# Mutating a minibinder against a beta/gamma crystallin

The starting design is a helical minibinder of 80 residues that rests three helices against its target, a beta/gamma crystallin from Edaphobacter modestus. All structures and outcomes here are computed predictions, not measurements.

Target sequence: MRRGSLLFLSVILLGAKQQPAHYPLPKSADITIGQPQWKQGDIDADSCRQYHLTPEQIRKQFRTYRLLSPGDVHDSYTVFQCWINGTVKVAGKTFTWESRPGNLMETNWPDGAKKMLGGKPSGELKD

Starting design: PTVEERLREALAEAERLYARLEGGPVDEAVLDAAQVRWVLLQAEAGPGATPEERRIADEIGNVFYLVSERQDELLAELAQ

Structure prediction before any mutation:
């Protein structure tokens, strides 16, 4: 029978209680992706113009990014002056997101409150 | 039932869905409906959600993170 599976299930679910929050999208979420934006007059405009995202990348960001505090963002992430805005629609409700290079997203998914989500910190690229 | 009680029921439901993955992929419509209920409960609690309600809602999100990871693994195995 699945005795070992029951023990693994309990350990895995306890892990969910002890990690920073994640906010994955349902598969039925309708994703709209805008155009890249950047700070006007920035000499890096050509790099920002090449920034693009696919729906699959957005789903992966929502699935794998975790909730950040403002201190986390300040201490561990570079806030690039490029971004893409978009939406997700679920059950007739529309939520917004703003994704930046460097693995940062701001969104009000899923509860309507603005929050910062992040992946692997960009600042850790420095040794 | 209170919003907190309904969130605890939703957490237990998400945990049962995770356990069902031991028997193979779960119908995507079932997973989507459970996630939609989670969203609607959070909208009902609104900005006035208590710290406990927020903690439970975040825990549900983390269970759905695990569900999504396992479901994708199982579907990829079936596609081989």
């Amino acid at each position: 029978m699945r005795r070992g599976s029951l023990l693994f299930l309990s350990v895995i679910l306890l892990g969910a209680k002890q990690q920073p929050a994640h906010y994955p999208l349902p598969k039925s979420a309708d994703i709209t992706i805008g155009q890249p934006q950047w700070k006007q007059g920035d000499i890096d405009a050509d790099s920002c113009r090449q920034y693009h995202l696919t729906p699959e990348q957005i789903r992966k960001q929502f699935r794998t990014y975790r909730l950040l505090s403002p201190g986390d963002v300040h201490d561990s992430y570079t806030v690039f002056q490029c971004w893409i805005n978009g939406t997700v629609k679920v059950a007739g409700k529309t939520f917004t997101w703003e994704s930046r290079p460097g693995n940062l997203m701001e969104t009000n998914w899923p509860d309507g409150a603005k929050k910062m989500l992040g992946g692997k910190p960009s600042g850790e690229l420095k040794d | 039932p209170t919003v907190e009680e309904r969130l605890r029921e939703a957490l237990a439901e998400a945990e049962r869905l995770y356990a069902r993955l031991e028997g193979g992929p779960v119908d995507e419509a079932v997973l989507d409906a459970a996630q939609v209920r989670w969203v609607l409960l959070q909208a009902e609690a609104g900005p006035g959600a208590t710290p406990e309600e927020r903690r439970i809602a975040d825990e549900i999100g983390n269970v759905f993170y695990l569900v999504s990871e396992r479901q994708d693994e199982l579907l990829a195995e079936l596609a081989q």

Binder helix 1 lies against the target's nonpolar Leu9, Ile12 and Leu13. Helix 2 follows the target loop from Tyr23 to Ser28 and also reaches target Lys93, Phe95 and Trp109 to Asp111. Helix 3 hydrogen-bonds to the target stretch from Ala16 to Tyr23 and, farther along, pairs acidic side chains with target Arg63.

Each mutant is made from, and compared with, the template: the best design so far.

## 1. Mutant p.Glu28Gln

Q: What does p.Glu28Gln do in helix 2?

A: It is predicted to be harmful, so the starting design remains the template. Gln28 lies against target Lys27 as glutamate does, but lacks the negative charge, which may remove an attraction to the lysine. Binder Asp32 also shifts its packing from target Ser28 to Pro26, and binder Asp58 stops packing against target Tyr23.

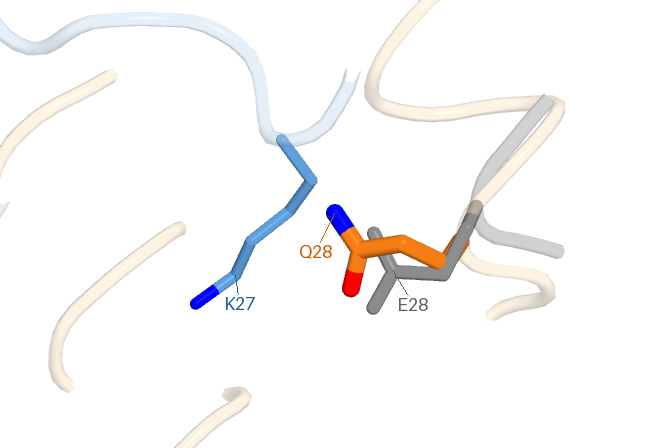
The p.Glu28Gln site beside target Lys27, with the old side chain gray, the new one orange and the target's residues blue. The close-ups each come from a single predicted structure, whose polar contacts are dashed; the text counts only contacts that most of the models share.

## 2. Mutant p.Val39Leu

Q: How does p.Val39Leu fare in helix 2?

A: The mutation is predicted to be very harmful and is dropped. Binder Val39 nestles against target Phe95 and Trp109. Leucine additionally reaches target Val90 and Pro110, but binder Trp38 and Asp58 lose their packing with target Tyr23. The longer side chain may nudge the neighboring interface out of position.

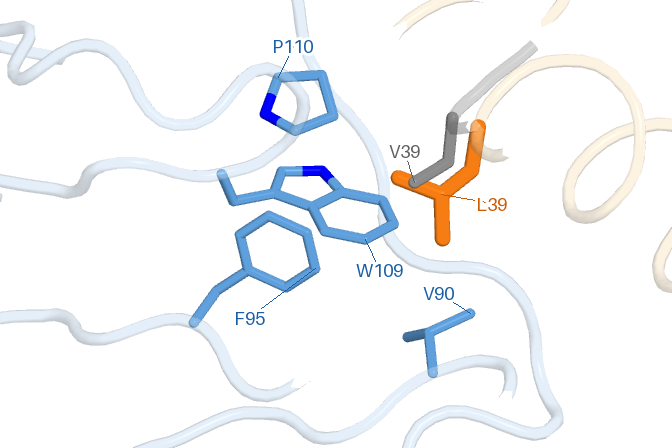
The p.Val39Leu site with target Val90, Phe95, Trp109 and Pro110.

## 3. Mutant p.Ala19Ser/p.Glu69Gln

Q: What follows from p.Ala19Ser/p.Glu69Gln, in helices 1 and 3?

A: The pair is predicted to be harmless but brings no gain, so the template stays. Binder residue 19 loses steady contact with target Leu9, and binder residue 69 gives up its salt bridge to target Arg63. Neither interaction appears essential, perhaps in part because binder Asp72 still pairs with that arginine.

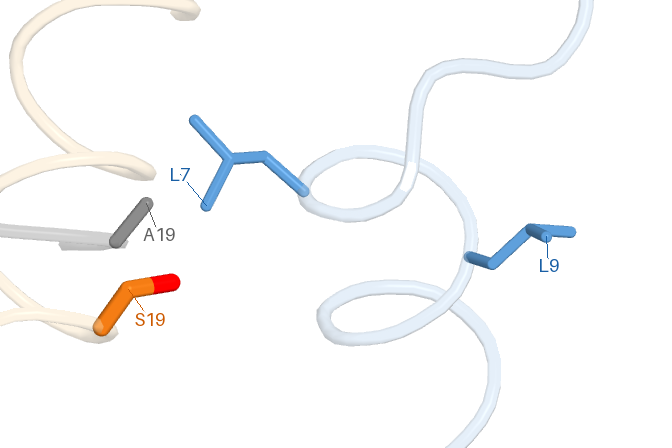
The p.Ala19Ser site with target Leu7 and Leu9.

## 4. Mutant p.Leu40Pro

Q: What is the effect of p.Leu40Pro in helix 2?

A: This change is predicted to be severely harmful and is not kept. Binder Leu40 only grazes target Lys93, yet with proline the binder cannot be placed reliably on the target. Proline lacks the backbone NH needed for helical hydrogen bonding, so a distorted helix is a likely cause.

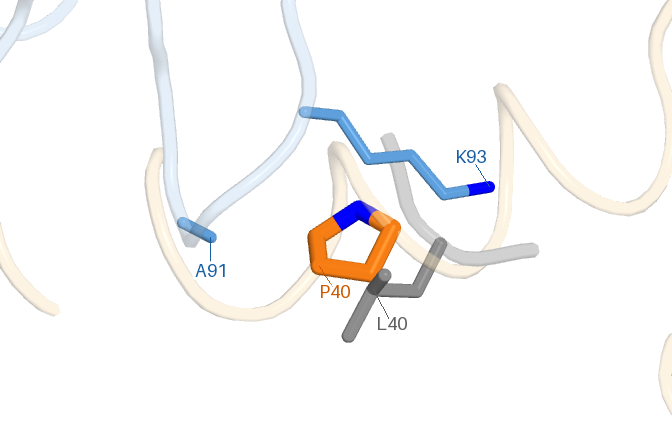
The p.Leu40Pro site with target Ala91 and Lys93.

## 5. Mutant p.Pro51Glu

Q: How does the design respond to p.Pro51Glu in helix 3?

A: The mutation is predicted to be helpful and enters the template. Neither proline nor glutamate holds a steady contact with the target, so the contacts do not explain the gain. Glutamate may suit the beginning of this helix or alter the overall charge favorably.

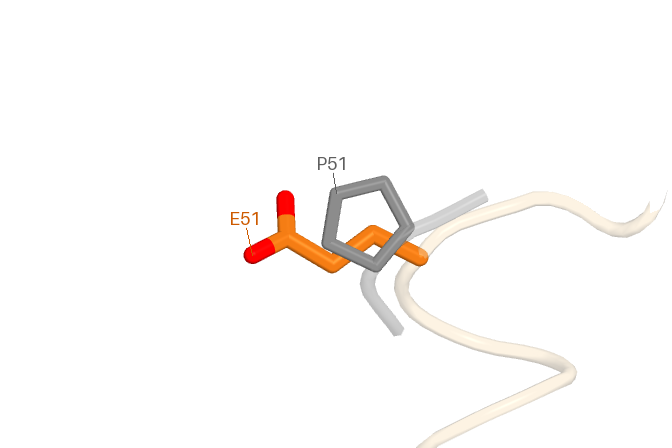
The p.Pro51Glu site, with no target residue near enough to draw.

## 6. Mutant p.Ala43Asp/p.Asp58Asn

Q: What does p.Ala43Asp/p.Asp58Asn do across helices 2 and 3?

A: Together they are predicted to be very harmful, and neither is kept. Binder Asp43 retains alanine's packing against target Lys93 and adds a salt bridge, although binder Leu40 loses that lysine. Binder Asp58 packs against target Ala21 and Tyr23 and hydrogen-bonds to the tyrosine, whereas Asn58 merely brushes target Pro20. That loss may outweigh the new salt bridge, but neither mutation is tested alone.

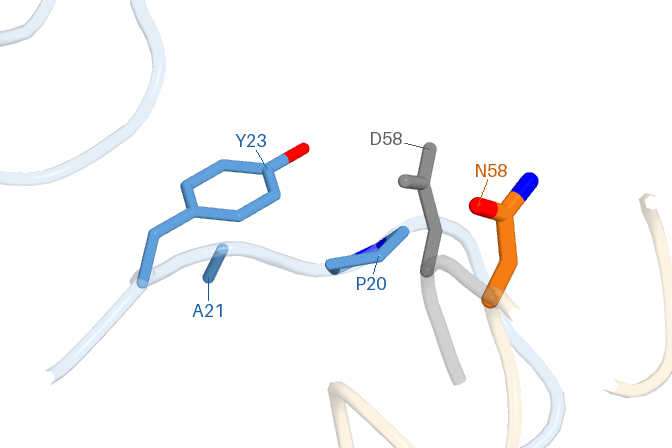
The p.Asp58Asn site with target Pro20, Ala21 and Tyr23.

## 7. Mutant p.Glu15Arg

Q: What comes of p.Glu15Arg in helix 1?

A: Reversing this charge is predicted to be strongly harmful, and the template stands. Binder Glu15 rests on target Leu13, while arginine finds no lasting partner. Binder Tyr18 also comes away from target Leu9, Ile12 and Leu13, suggesting that helix 1 and the target helix no longer sit together.

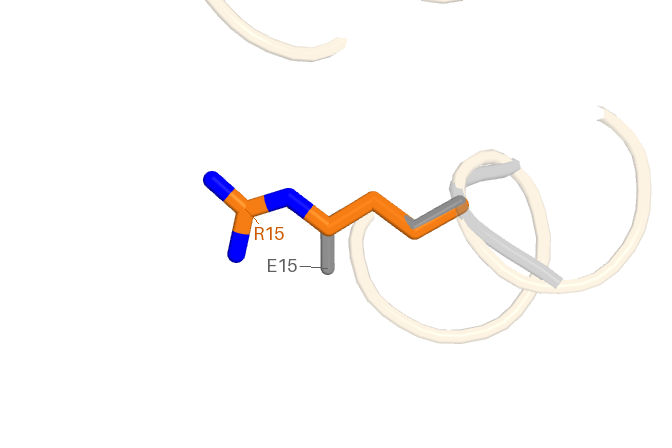
The p.Glu15Arg site, with the old binder laid onto the new pose and no target residue near enough to draw.

## 8. Mutant p.Gln42Val/p.Val63Met

Q: How does p.Gln42Val/p.Val63Met fare in helices 2 and 3?

A: The combination is predicted to be harmful and is set aside. Binder Val42 keeps glutamine's contact with target Asp111 and adds Pro110, while binder Met63 touches target Leu13 as valine does. Binder Val36 gains target Pro26 and binder Tyr65 gains target Arg63, but binder Tyr18 loses target Leu13. Methionine may crowd that tyrosine out, though the effects of the mutations cannot be separated.

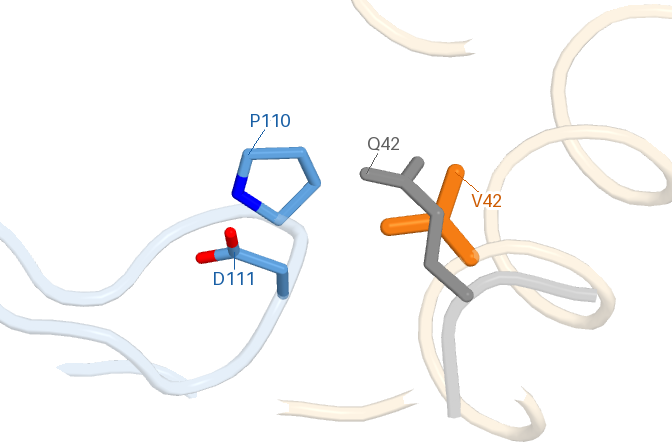
The p.Gln42Val site with target Pro110 and Asp111.

## 9. Mutant p.Glu28Gln

Q: What does p.Glu28Gln do in helix 2 now that the template carries Glu51?

A: Here it is predicted to be very harmful, and again it is dropped. Contact with target Lys27 persists. Binder Asp32 now leans on target Pro26 and Lys27, losing packing and a hydrogen bond with target Ser28, and binder Asp58 again loses packing with target Tyr23. The repeated pattern suggests that the charge on binder Glu28 helps seat this target loop.

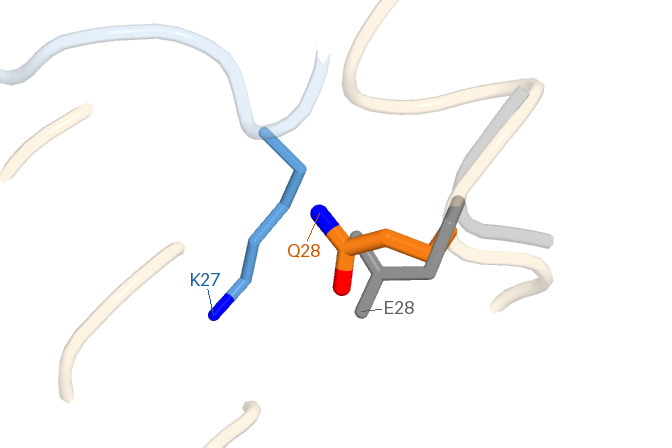
The p.Glu28Gln site with target Lys27.

## 10. Mutant p.Asn62Phe

Q: What happens with p.Asn62Phe in helix 3?

A: It is predicted to be highly harmful, so asparagine stays. Binder Asn62 hydrogen-bonds to the backbone of target Ala16, Gln19, Pro20 and His22, and to the His22 side chain. Phenylalanine's ring cannot make these bonds and only rests against target Gln19. Binder Tyr18 also loses target Leu13, and binder Trp38 loses target Tyr23 and Pro110. The small amide probably holds the loop in a shape that other contacts depend on.

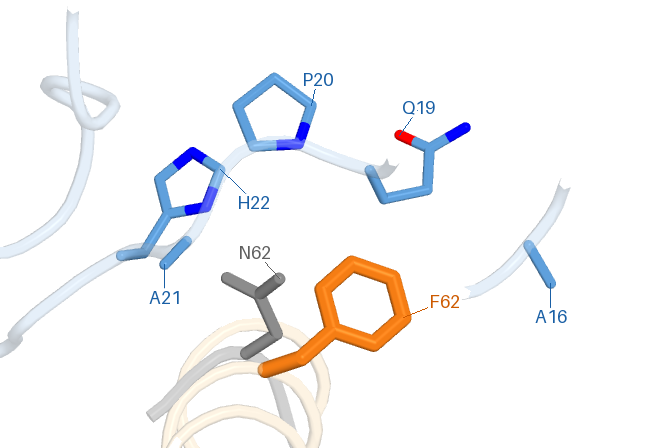
The p.Asn62Phe site with target Ala16, Gln19, Pro20, Ala21 and His22.

## 11. Mutant p.Val30Ala

Q: What is the effect of p.Val30Ala in helix 2?

A: Alanine is predicted to be helpful and joins Glu51 in the template. Neither side chain engages the target steadily, so the contacts offer no explanation. One possibility is that alanine forms helices more readily than the beta-branched valine.

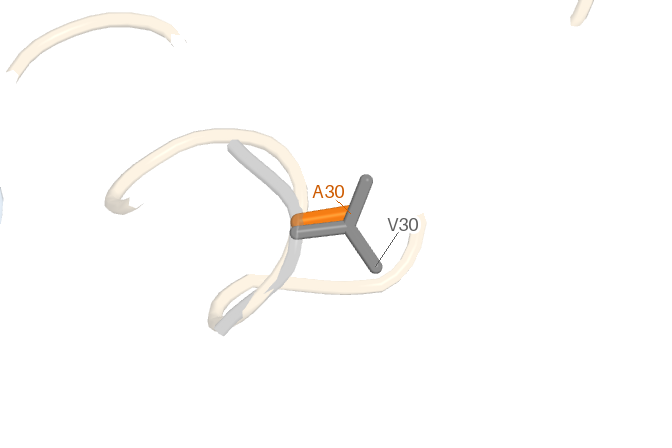
The p.Val30Ala site, with no target residue near enough to draw.

## 12. Mutant p.Tyr65Arg/p.Ser68Leu

Q: What follows from p.Tyr65Arg/p.Ser68Leu in helix 3?

A: The pair is predicted to be helpful, and both mutations are carried forward. Binder Tyr65 touches target Gln19 and His22, whereas Arg65 touches target His22 and Arg63. Binder Leu68 keeps serine's contact with target Arg63 and also reaches target Pro24. Leucine may add useful nonpolar packing, and arginines can lie alongside each other despite their like charges, but neither mutation can be credited alone.

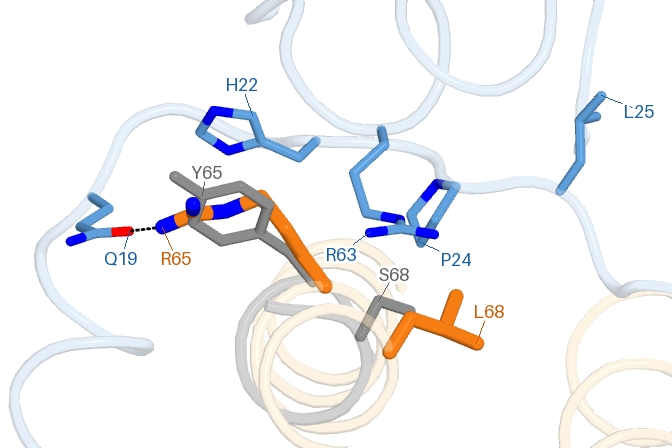
The p.Tyr65Arg/p.Ser68Leu sites with target Gln19, His22, Pro24, Leu25 and Arg63.

## 13. Mutant p.Asp72Tyr

Q: How does p.Asp72Tyr fare in helix 3?

A: The swap is predicted to be neutral and is not adopted. Aspartate's salt bridge to target Arg63 gives way to tyrosine packing against the same residue, and binder Gln35 gains a hydrogen bond to the backbone of target Leu25. These gains may roughly offset the loss.

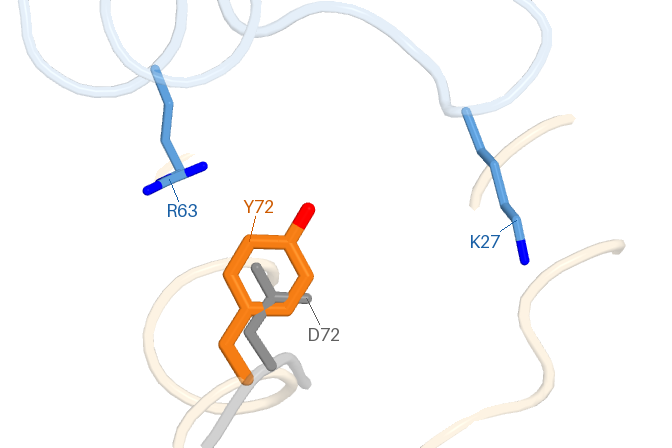
The p.Asp72Tyr site with target Lys27 and Arg63.

## 14. Mutant p.Leu66Asn

Q: What does p.Leu66Asn do in helix 3?

A: It is predicted to be harmless, without improving on the template, which is retained. Binder Leu66 only skims target Ile12 and Ala16, and asparagine makes no stable contact. Binder Glu15 loses target Leu13, and binder Tyr18 loses target Leu9 and Ile12, so some packing against this target helix seems dispensable.

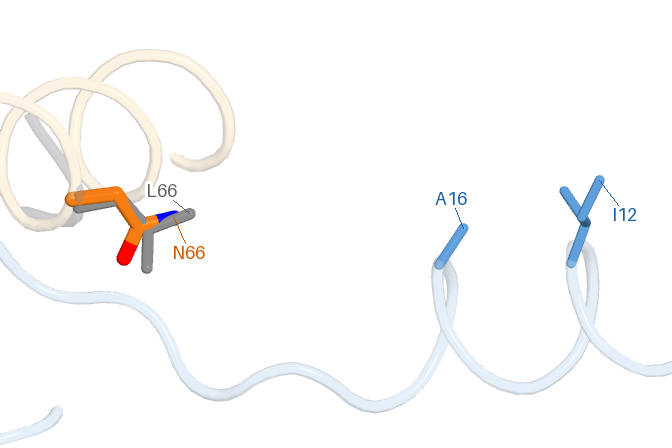
The p.Leu66Asn site with target Ile12 and Ala16.

## 15. Mutant p.Asp32Met

Q: What comes of p.Asp32Met in helix 2?

A: Methionine is predicted to be very harmful and is discarded. Binder Asp32 hydrogen-bonds to the backbone of target Lys27 and Ser28 and to the Ser28 side chain. With methionine, no dependable arrangement of the complex emerges, plausibly because a nonpolar side chain cannot replace the carboxylate's hold on this loop.

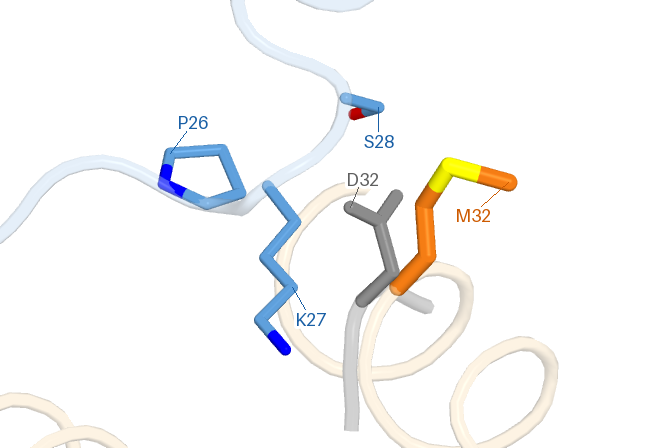
The p.Asp32Met mutant laid onto the earlier design's pose, with target Pro26, Lys27 and Ser28.

## 16. Mutant p.Ala19Gly

Q: What happens with p.Ala19Gly in helix 1?

A: The change is predicted to be neutral, leaving the template as it is. Alanine and glycine both make only glancing contact with target Leu9. As with serine earlier, the result suggests that alanine's methyl group contributes little here.

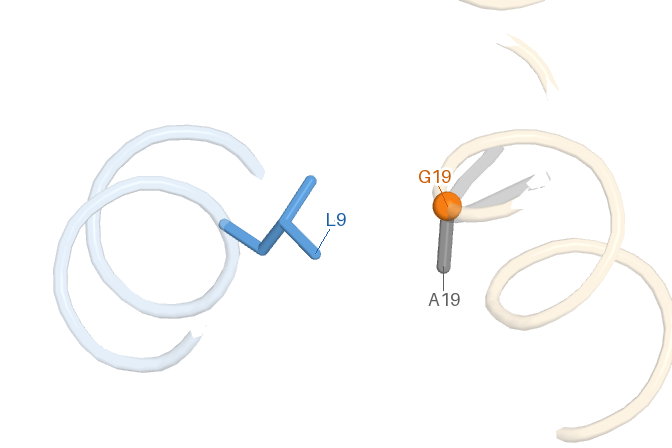
The p.Ala19Gly site with target Leu9.

## The resulting design

The best design is mutant 12, which carries p.Val30Ala/p.Pro51Glu/p.Tyr65Arg/p.Ser68Leu and is predicted to be far better than the start, with a confidently modelled interface.

Final design: PTVEERLREALAEAERLYARLEGGPVDEAALDAAQVRWVLLQAEAGPGATEEERRIADEIGNVFRLVLERQDELLAELAQ

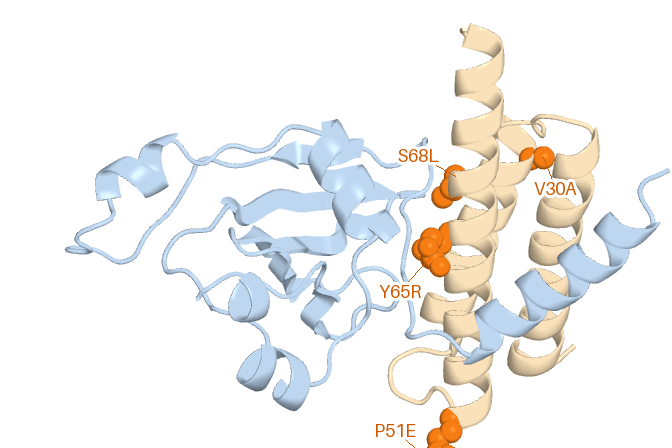
The whole final complex, with the target pale blue, the binder pale orange and the side chains that differ from the start as orange spheres.

## What this target wants from a binder

The predictions favor short polar side chains that hydrogen-bond to the target stretch from Ala16 to Ser28: binder Asp32, Asn62 and probably Asp58, which is changed only in a pair. They also favor binder Glu28 beside target Lys27, a compact binder Val39 against target Phe95 and Trp109, and glutamate over arginine at binder position 15. Binder Tyr18 and Trp38 supply aromatic packing, though neither is mutated.

Near target His22, Pro24 and Arg63, the predictions prefer binder Arg65 and Leu68 together, and away from the interface they prefer binder Ala30 and Glu51. Binder positions 19, 66, 69 and 72 tolerate the changes tried.

The predictions disfavor proline within helix 2, bulky nonpolar replacements for binder Asp32 or Asn62, and new contacts that come at the expense of those with target Tyr23.